Q: A lone tryptophan sits on a strand at the edge of this site, next to a patch of helices. The target is a RelE/ParE family toxin from a type II toxin-antitoxin system of Micromonosporaceae.

Target sequence: MDIWFGDNETAELCSRAAKLTARWGAAGGMAVGRRLLQIEAAPTVEALLALPGGLRRDATDDTWMINVGNVAVIRFALDDRTSDGAGTVRVLSVSDQPAGRTRR

Starting minibinder, 81 residues: SKNRGSLYAFFSHFYLFLRNADKNSPAEVKEAKREARIVIDRALRRNPADPELGRLLRAVKKDATPETVRALVEYLKRVEQ

A model of the two together, with the target as the first chain:
Amino acid sequence: MDIWFGDNETAELCSRAAKLTARWGAAGGMAVGRRLLQIEAAPTVEALLALPGGLRRDATDDTWMINVGNVAVIRFALDDRTSDGAGTVRVLSVSDQPAGRTRR
Amino acid sequence: SKNRGSLYAFFSHFYLFLRNADKNSPAEVKEAKREARIVIDRALRRNPADPELGRLLRAVKKDATPETVRALVEYLKRVEQ
């Protein structure tokens, strides 16, 4: 699925592996980058259920969340959604997991 | 526009992953290459009028290495500025 970013800050953070590495370290940054690859390759939001990270939907604002290891959460909306769950992924944020600050 | 996920961003992350492939299982490396092939096939369909991009994408599809992906990334950096 195609990826768009909801704001410039998120787009800059995800634009280069070095920025993810600066935020979450080498392993954490690579894991976030890897999850973005997986989202781009996936044909539907349902295909993301096979990934680790507990894909879940907030029905109140129609947003989705997926954990990346113990370090980050990717929050996104699905634009132009078809009946089979395809669409355009609009990444709203990539933030630290609420259980604490970044693991090494 | 500037907030669009790009082939440059995708293949930049893939490049770093391949450079660190020894830190991942062989199964995970194989899966990442399979996912890259999906994105390559989509990019080839969407960009039929760019023969240089087509050549670079096919080179990665044939053999996904740091060298082939770096060549693609350098091209994408130049054209997506």
């Amino acid at each position: 699925m195609d990826i768009w970013f909801g704001d410039n800050e998120t787009a800059e953070l995800c634009s280069r592996a070095a920025k993810l590495t600066a935020r979450w370290g080498a392993a954490g940054g690579m894991a976030v980058g890897r999850r973005l690859l997986q989202i781009e390759a996936a044909p539907t939001v349902e295909a993301l259920l096979a990934l680790p990270g507990g894909l879940r939907r907030d029905a109140t604002d129609d947003t989705w969340m997926i954990n990346v290891g113990n370090v980050a959460v990717i929050r996104f909306a699905l634009d132009d959604r078809t009946s089979d769950g395809a669409g355009t992924v609009r990444v709203l944020s990539v933030s630290d997991q609420p259980a604490g600050r970044t693991r090494r | 526009s500037k907030n669009r996920g790009s082939l440059y961003a995708f293949f930049s992350h893939f490049y770093l992953f391949l450079r660190n492939a020894d830190k991942n299982s062989p199964a995970e490396v194989k899966e990442a290459k399979r996912e890259a092939r999906i994105v390559i096939d989509r990019a080839l369909r969407r960009n039929p009028a760019d023969p240089e991009l087509g050549r670079l994408l096919r080179a990665v599809k044939k053999d996904a290495t740091p060298e082939t992906v770096r060549a693609l990334v350098e091209y994408l950096k130049r054209v997506e500025q």

How are mutations to the binder judged?

A: Each is compared with the running best by computer, so structures and binding effects alike are predicted rather than measured.

Q: The first round is E28W, in helix 2, where the glutamate only grazes target R34. What happens?

A: Predicted binding is much weaker. The tryptophan also just grazes that arginine, and binder L16 gains target M30, so the contacts don't explain the drop.

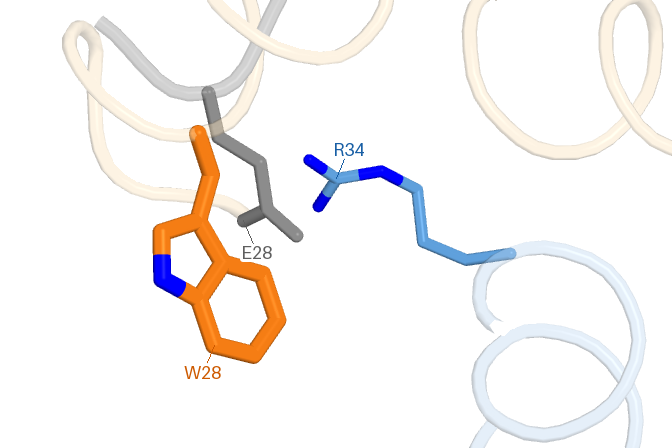
E28W beside target R34, with the old side chain gray, the new one orange and the target blue. These views use one predicted model apiece and draw its polar contacts as dashes; only those that persist from model to model count as bonds in the text.

Q: R46, also in helix 2, forms a salt bridge with target D2. What about R46N?

A: It is predicted to destabilize the complex greatly. No reliable pose emerges, probably because a short, neutral amide cannot replace the charge pair.

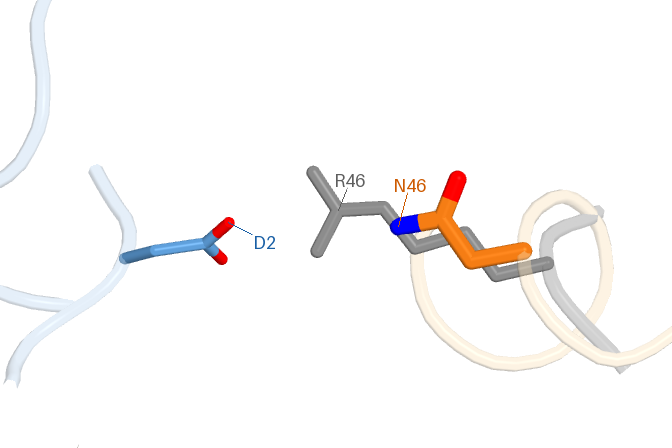
R46N with target D2.

Q: On the same helix, I38 rests against target A41. And I38K?

A: That is predicted to impair binding severely, leaving the binder's placement uncertain. A charge may be costly against the small, nonpolar alanine.

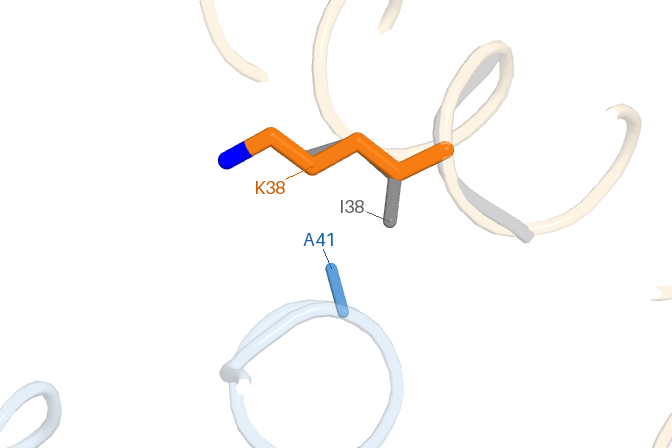
I38K laid onto the earlier pose, with target A41.

Q: F14, in helix 1, lies against target L37. How does F14Y fare?

A: Predicted binding is stronger, making this the running best. The tyrosine keeps that contact, while target M30 trades binder F17 for L16. The hydroxyl has no evident partner, so the cause is unclear.

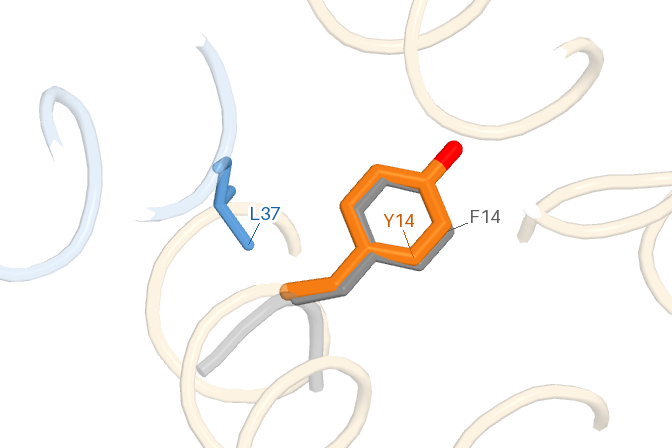
F14Y with target L37.

Q: R4, in the binder's N-terminal loop, now pairs with target D2 and leans on target W4. What does R4I do?

A: It is predicted to destabilize the complex sharply. Isoleucine finds no lasting contact, and binder N3 and G5 lose their backbone hydrogen bonds to the target strand. The arginine seems to anchor the loop.

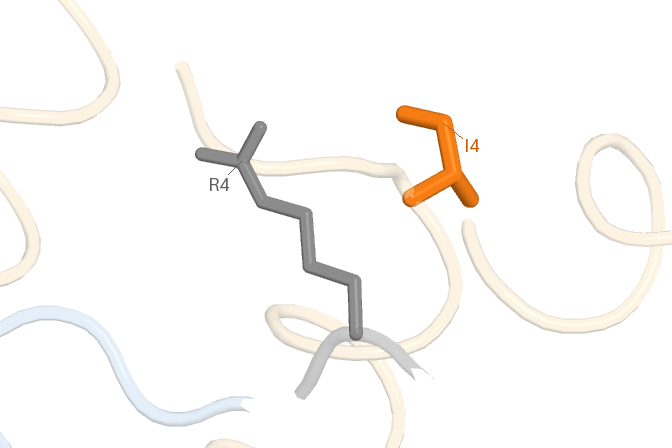
R4I, with the old binder laid onto the new pose.

Q: L16, in helix 1, touches target A17 and M30. What comes of L16N?

A: It is predicted to improve binding and joins F14Y in the running best. Asparagine keeps target A17, which binder H13 lets go, and binder F17 regains target M30. A smaller, polar residue may fit this edge better.

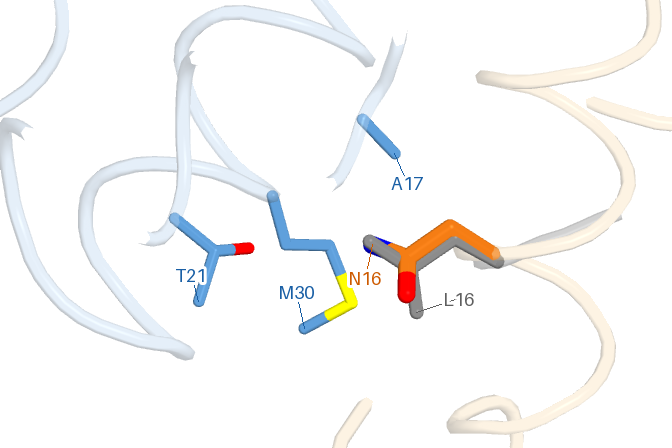
L16N with target A17, T21 and M30.

Q: E35, in helix 2, forms a salt bridge with target R34 and contacts target Q38 and A41. What about E35W?

A: Predicted binding is weaker. Tryptophan covers those residues plus target L37, and binder N3 picks up target D7 and N8, but the lost salt bridge apparently matters more.

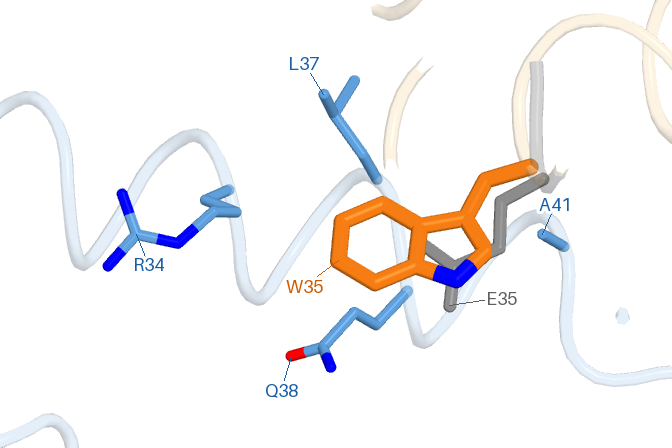
E35W with target R34, L37, Q38 and A41.

Q: In the loop, N3 shares a backbone hydrogen bond with target F5. And N3Y?

A: It is predicted to impair binding greatly, and no dependable pose is found. Although the bond uses the backbone, a bulky ring may keep the loop from settling there.

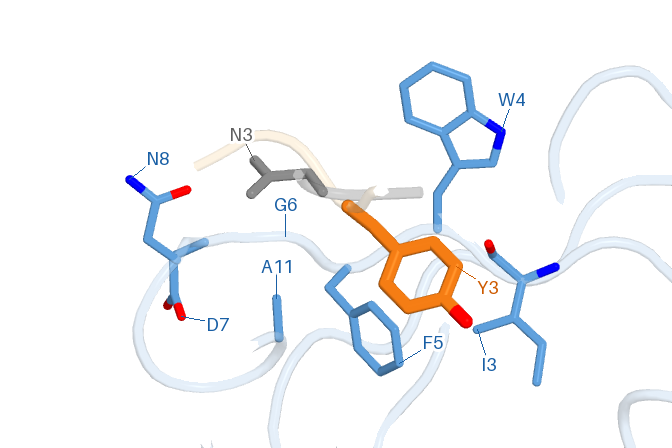
N3Y laid onto the earlier pose, with target I3 through N8 and A11.

Q: F10, in helix 1, sits against target L37 and E40. How does F10Y compare?

A: Predicted binding is far weaker, with no trustworthy pose. Perhaps this spot, unlike binder position 14, has no room for a hydroxyl or would bury it unpaired.

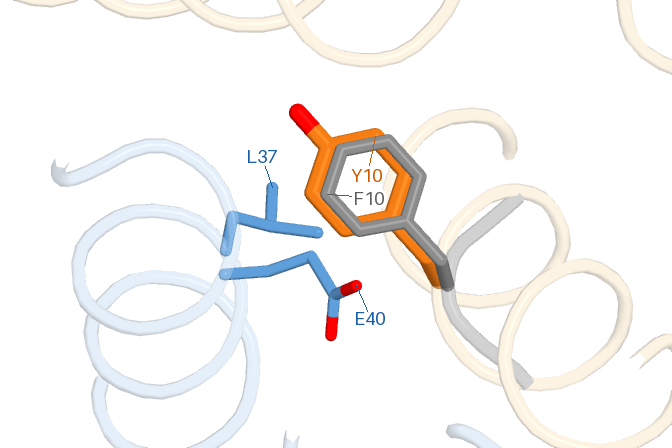
F10Y laid onto the earlier pose, with target L37 and E40.

Q: In the running best, binder R4 rests on target W4. What does R4F do?

A: It is predicted to destabilize the complex severely. The ring reaches target I3, F5, C14 and L36, but the pose shifts, costing the binder N3's backbone bond and the packing of Y14 and F17. Reaching that nonpolar patch from here seems to pull the binder out of register.

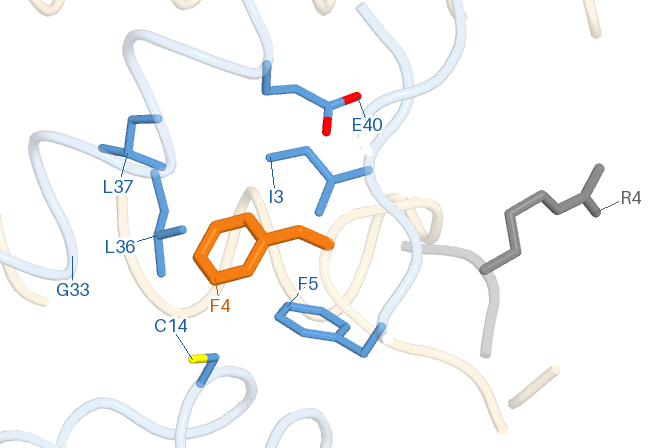
R4F, with the old binder laid onto the new pose, near target I3, F5, C14 and L36.

Q: Binder E35 still pairs with target R34, beside target Q38 and A41. What about E35L?

A: This is predicted to impair binding. Leucine contacts target L37, Q38 and A41, and binder R4 gains a salt bridge to target D2. As with tryptophan, nonpolar packing seems a poor trade for the glutamate's charge.

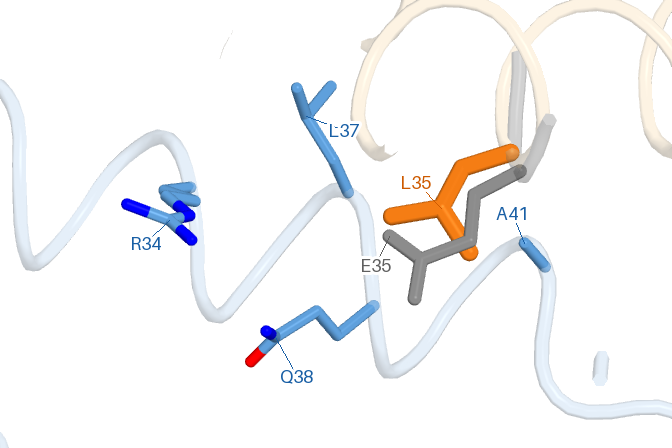
E35L with target R34, L37, Q38 and A41.

Q: R46N comes up on the current running best, where the arginine still pairs with target D2. What is the result?

A: Predicted binding is again much weaker. Asparagine holds no stable contact, and binder Y14 and F17 lose target L37 and M30, suggesting that the salt bridge steadies the wider interface.

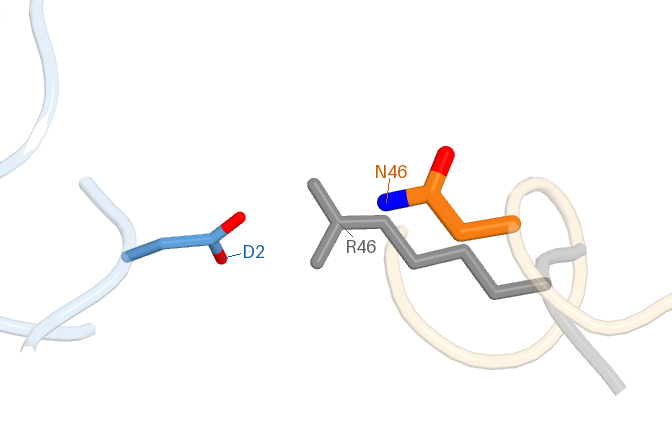
R46N beside target D2.

Q: Binder N16 touches target A17. How does N16M do?

A: It is predicted to impair binding sharply. Methionine keeps that contact and binder N3 gains a hydrogen bond to target N8, but binder H13 and F17 lose target R16 and M30. Like leucine, it may be too large or greasy here.

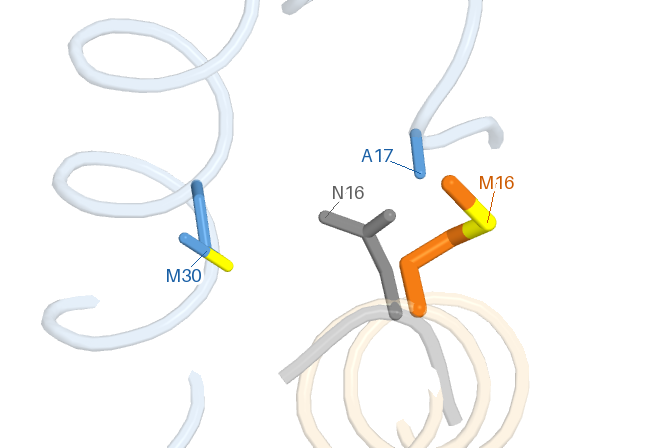
N16M with target A17 and M30.

Q: A9, in helix 1, meets target S15. And A9L?

A: Predicted binding is weaker. Leucine contacts target F5 and C14 instead, and its bulk may keep the helix from sitting close.

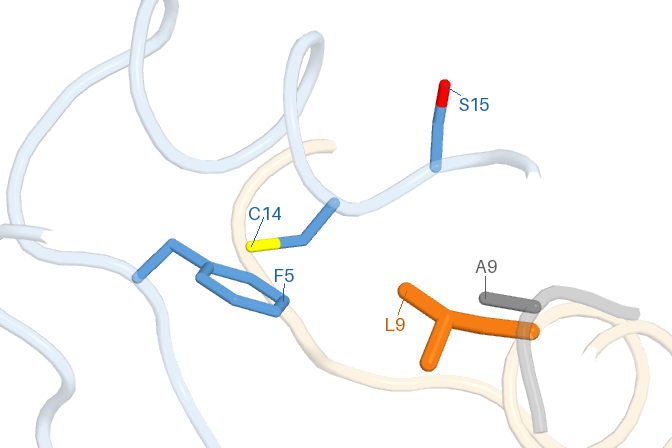
A9L with target F5, C14 and S15.

Q: G5, in the loop, makes a backbone hydrogen bond with target I3. What does G5F do?

A: It is predicted to stabilize the complex and enters the running best. The bond stays, and the ring nestles against target I3, F5, L36 and E40. Binder N3, R4 and H13 gain target N8, D2 and A17 respectively, though binder F17 loses target M30. From this position, a ring can apparently cover the nonpolar patch without dislodging the loop.

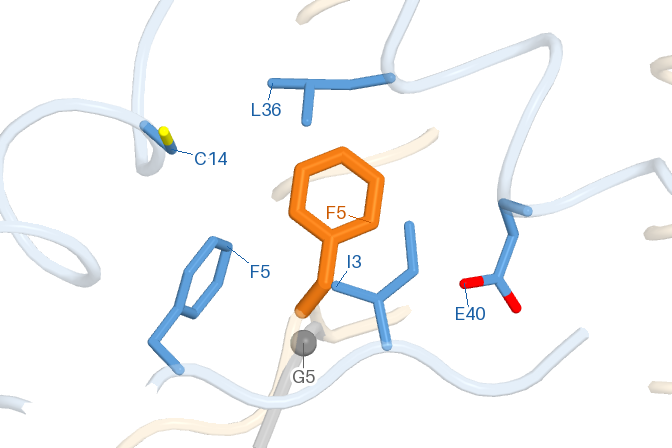
G5F with target I3, F5, C14, L36 and E40.

Q: Besides its backbone bond, binder N3 now touches target F5, N8 and A11, and hydrogen-bonds to that N8. What about N3I?

A: Predicted binding is far weaker, and the pose is unresolved. Isoleucine, like tyrosine, lacks the compact amide that seems to suit this spot.

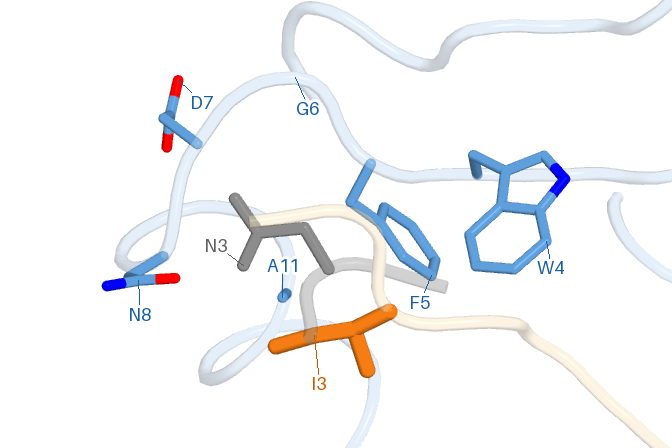
N3I laid onto the earlier pose, with target W4 through N8 and A11.

Q: Binder I38 now only brushes target A41. And I38Q?

A: Predicted binding is essentially unchanged, so isoleucine stays. Glutamine makes the same faint contact. This hints that lysine's charge is the trouble in I38K, although the surrounding design differs.

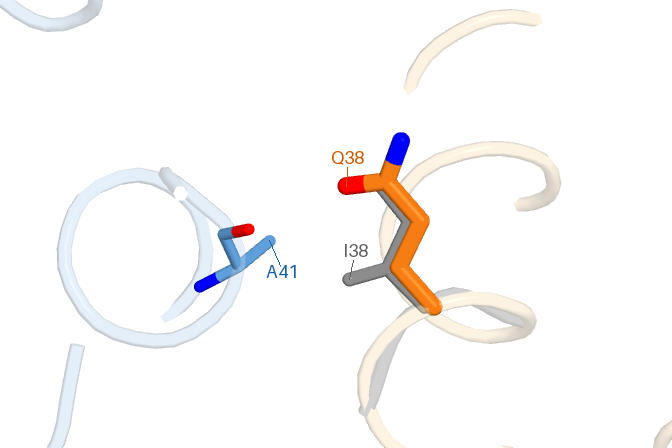
I38Q with target A41.

Q: Binder F5 bonds to the backbone of target I3 and covers target I3, F5, L36 and E40. What follows from F5S?

A: It is predicted to destabilize the complex. Serine keeps the bond and the strand contacts but misses target L36 and E40. Binder Y8 and F17 gain target R16 and M30, while binder H13 loses target A17. The ring's reach across to the target helix is probably what counts.

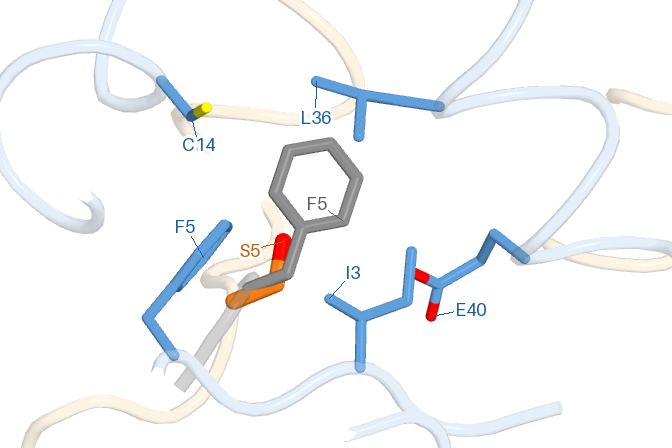
F5S with target I3, F5, C14, L36 and E40.

Q: N24, in the loop after helix 1, hardly reaches target M30. How does N24W fare?

A: Predicted binding is about the same, and the running best stands. Tryptophan lies on target M30 and R34, and binder K23 also meets that methionine, yet the added contact brings no evident benefit.

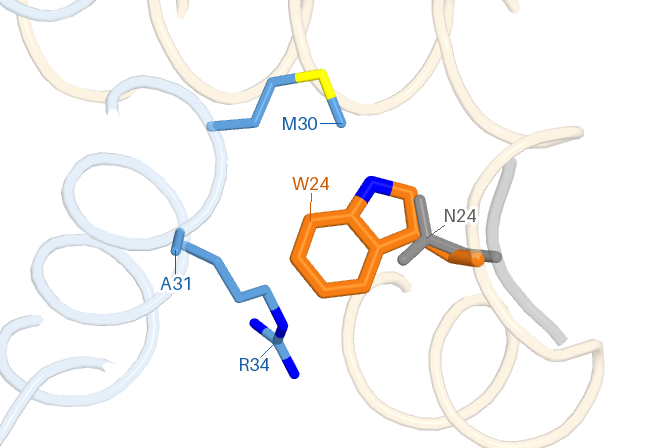
N24W with target M30, A31 and R34.

Q: Which design is best overall?

A: The one carrying F14Y, L16N and G5F. Its predicted binding is far stronger than the starting design's, and its interface is modelled with confidence.

Final sequence: SKNRFSLYAFFSHYYNFLRNADKNSPAEVKEAKREARIVIDRALRRNPADPELGRLLRAVKKDATPETVRALVEYLKRVEQ

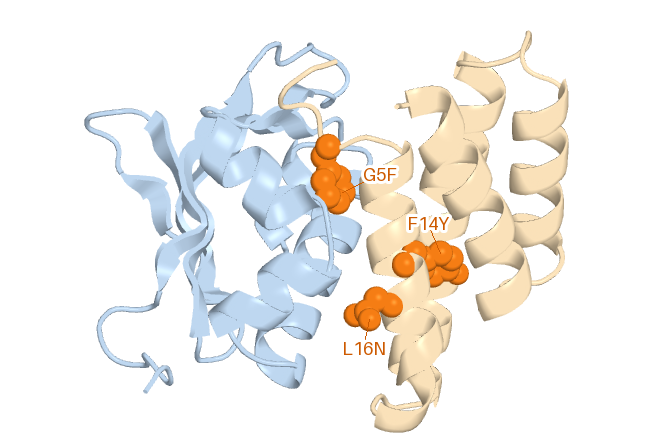
The final complex, with the target pale blue, the binder pale orange and side chains that differ from the start as orange spheres.

Q: So what does this target want from a binder?

A: The predictions favor a loop that pairs backbone to backbone with the target strand. It carries a compact amide at binder N3, an arginine at R4 to meet target D2 and E40, and an aromatic ring at position 5 to cover target I3, F5 and L36.

In helix 1, they favor a small A9, a small polar N16, and F10 and Y14 against target L37. Binder H13 hydrogen-bonds to the backbone of target C14, though no mutation tests it. In helix 2, they favor charge pairs: binder E35 with target R34, and binder R46 with target D2. The untested binder R42 likewise pairs with target E40.

They disfavor trading the charges at binder positions 4, 35 and 46 for neutral side chains, putting larger hydrophobic residues at 3, 9, 16 or 28, and adding a hydroxyl at 10 or a lysine at 38. Extra packing alone does not ensure stronger predicted binding, and it seems most useful when the backbone pairing and salt bridges survive.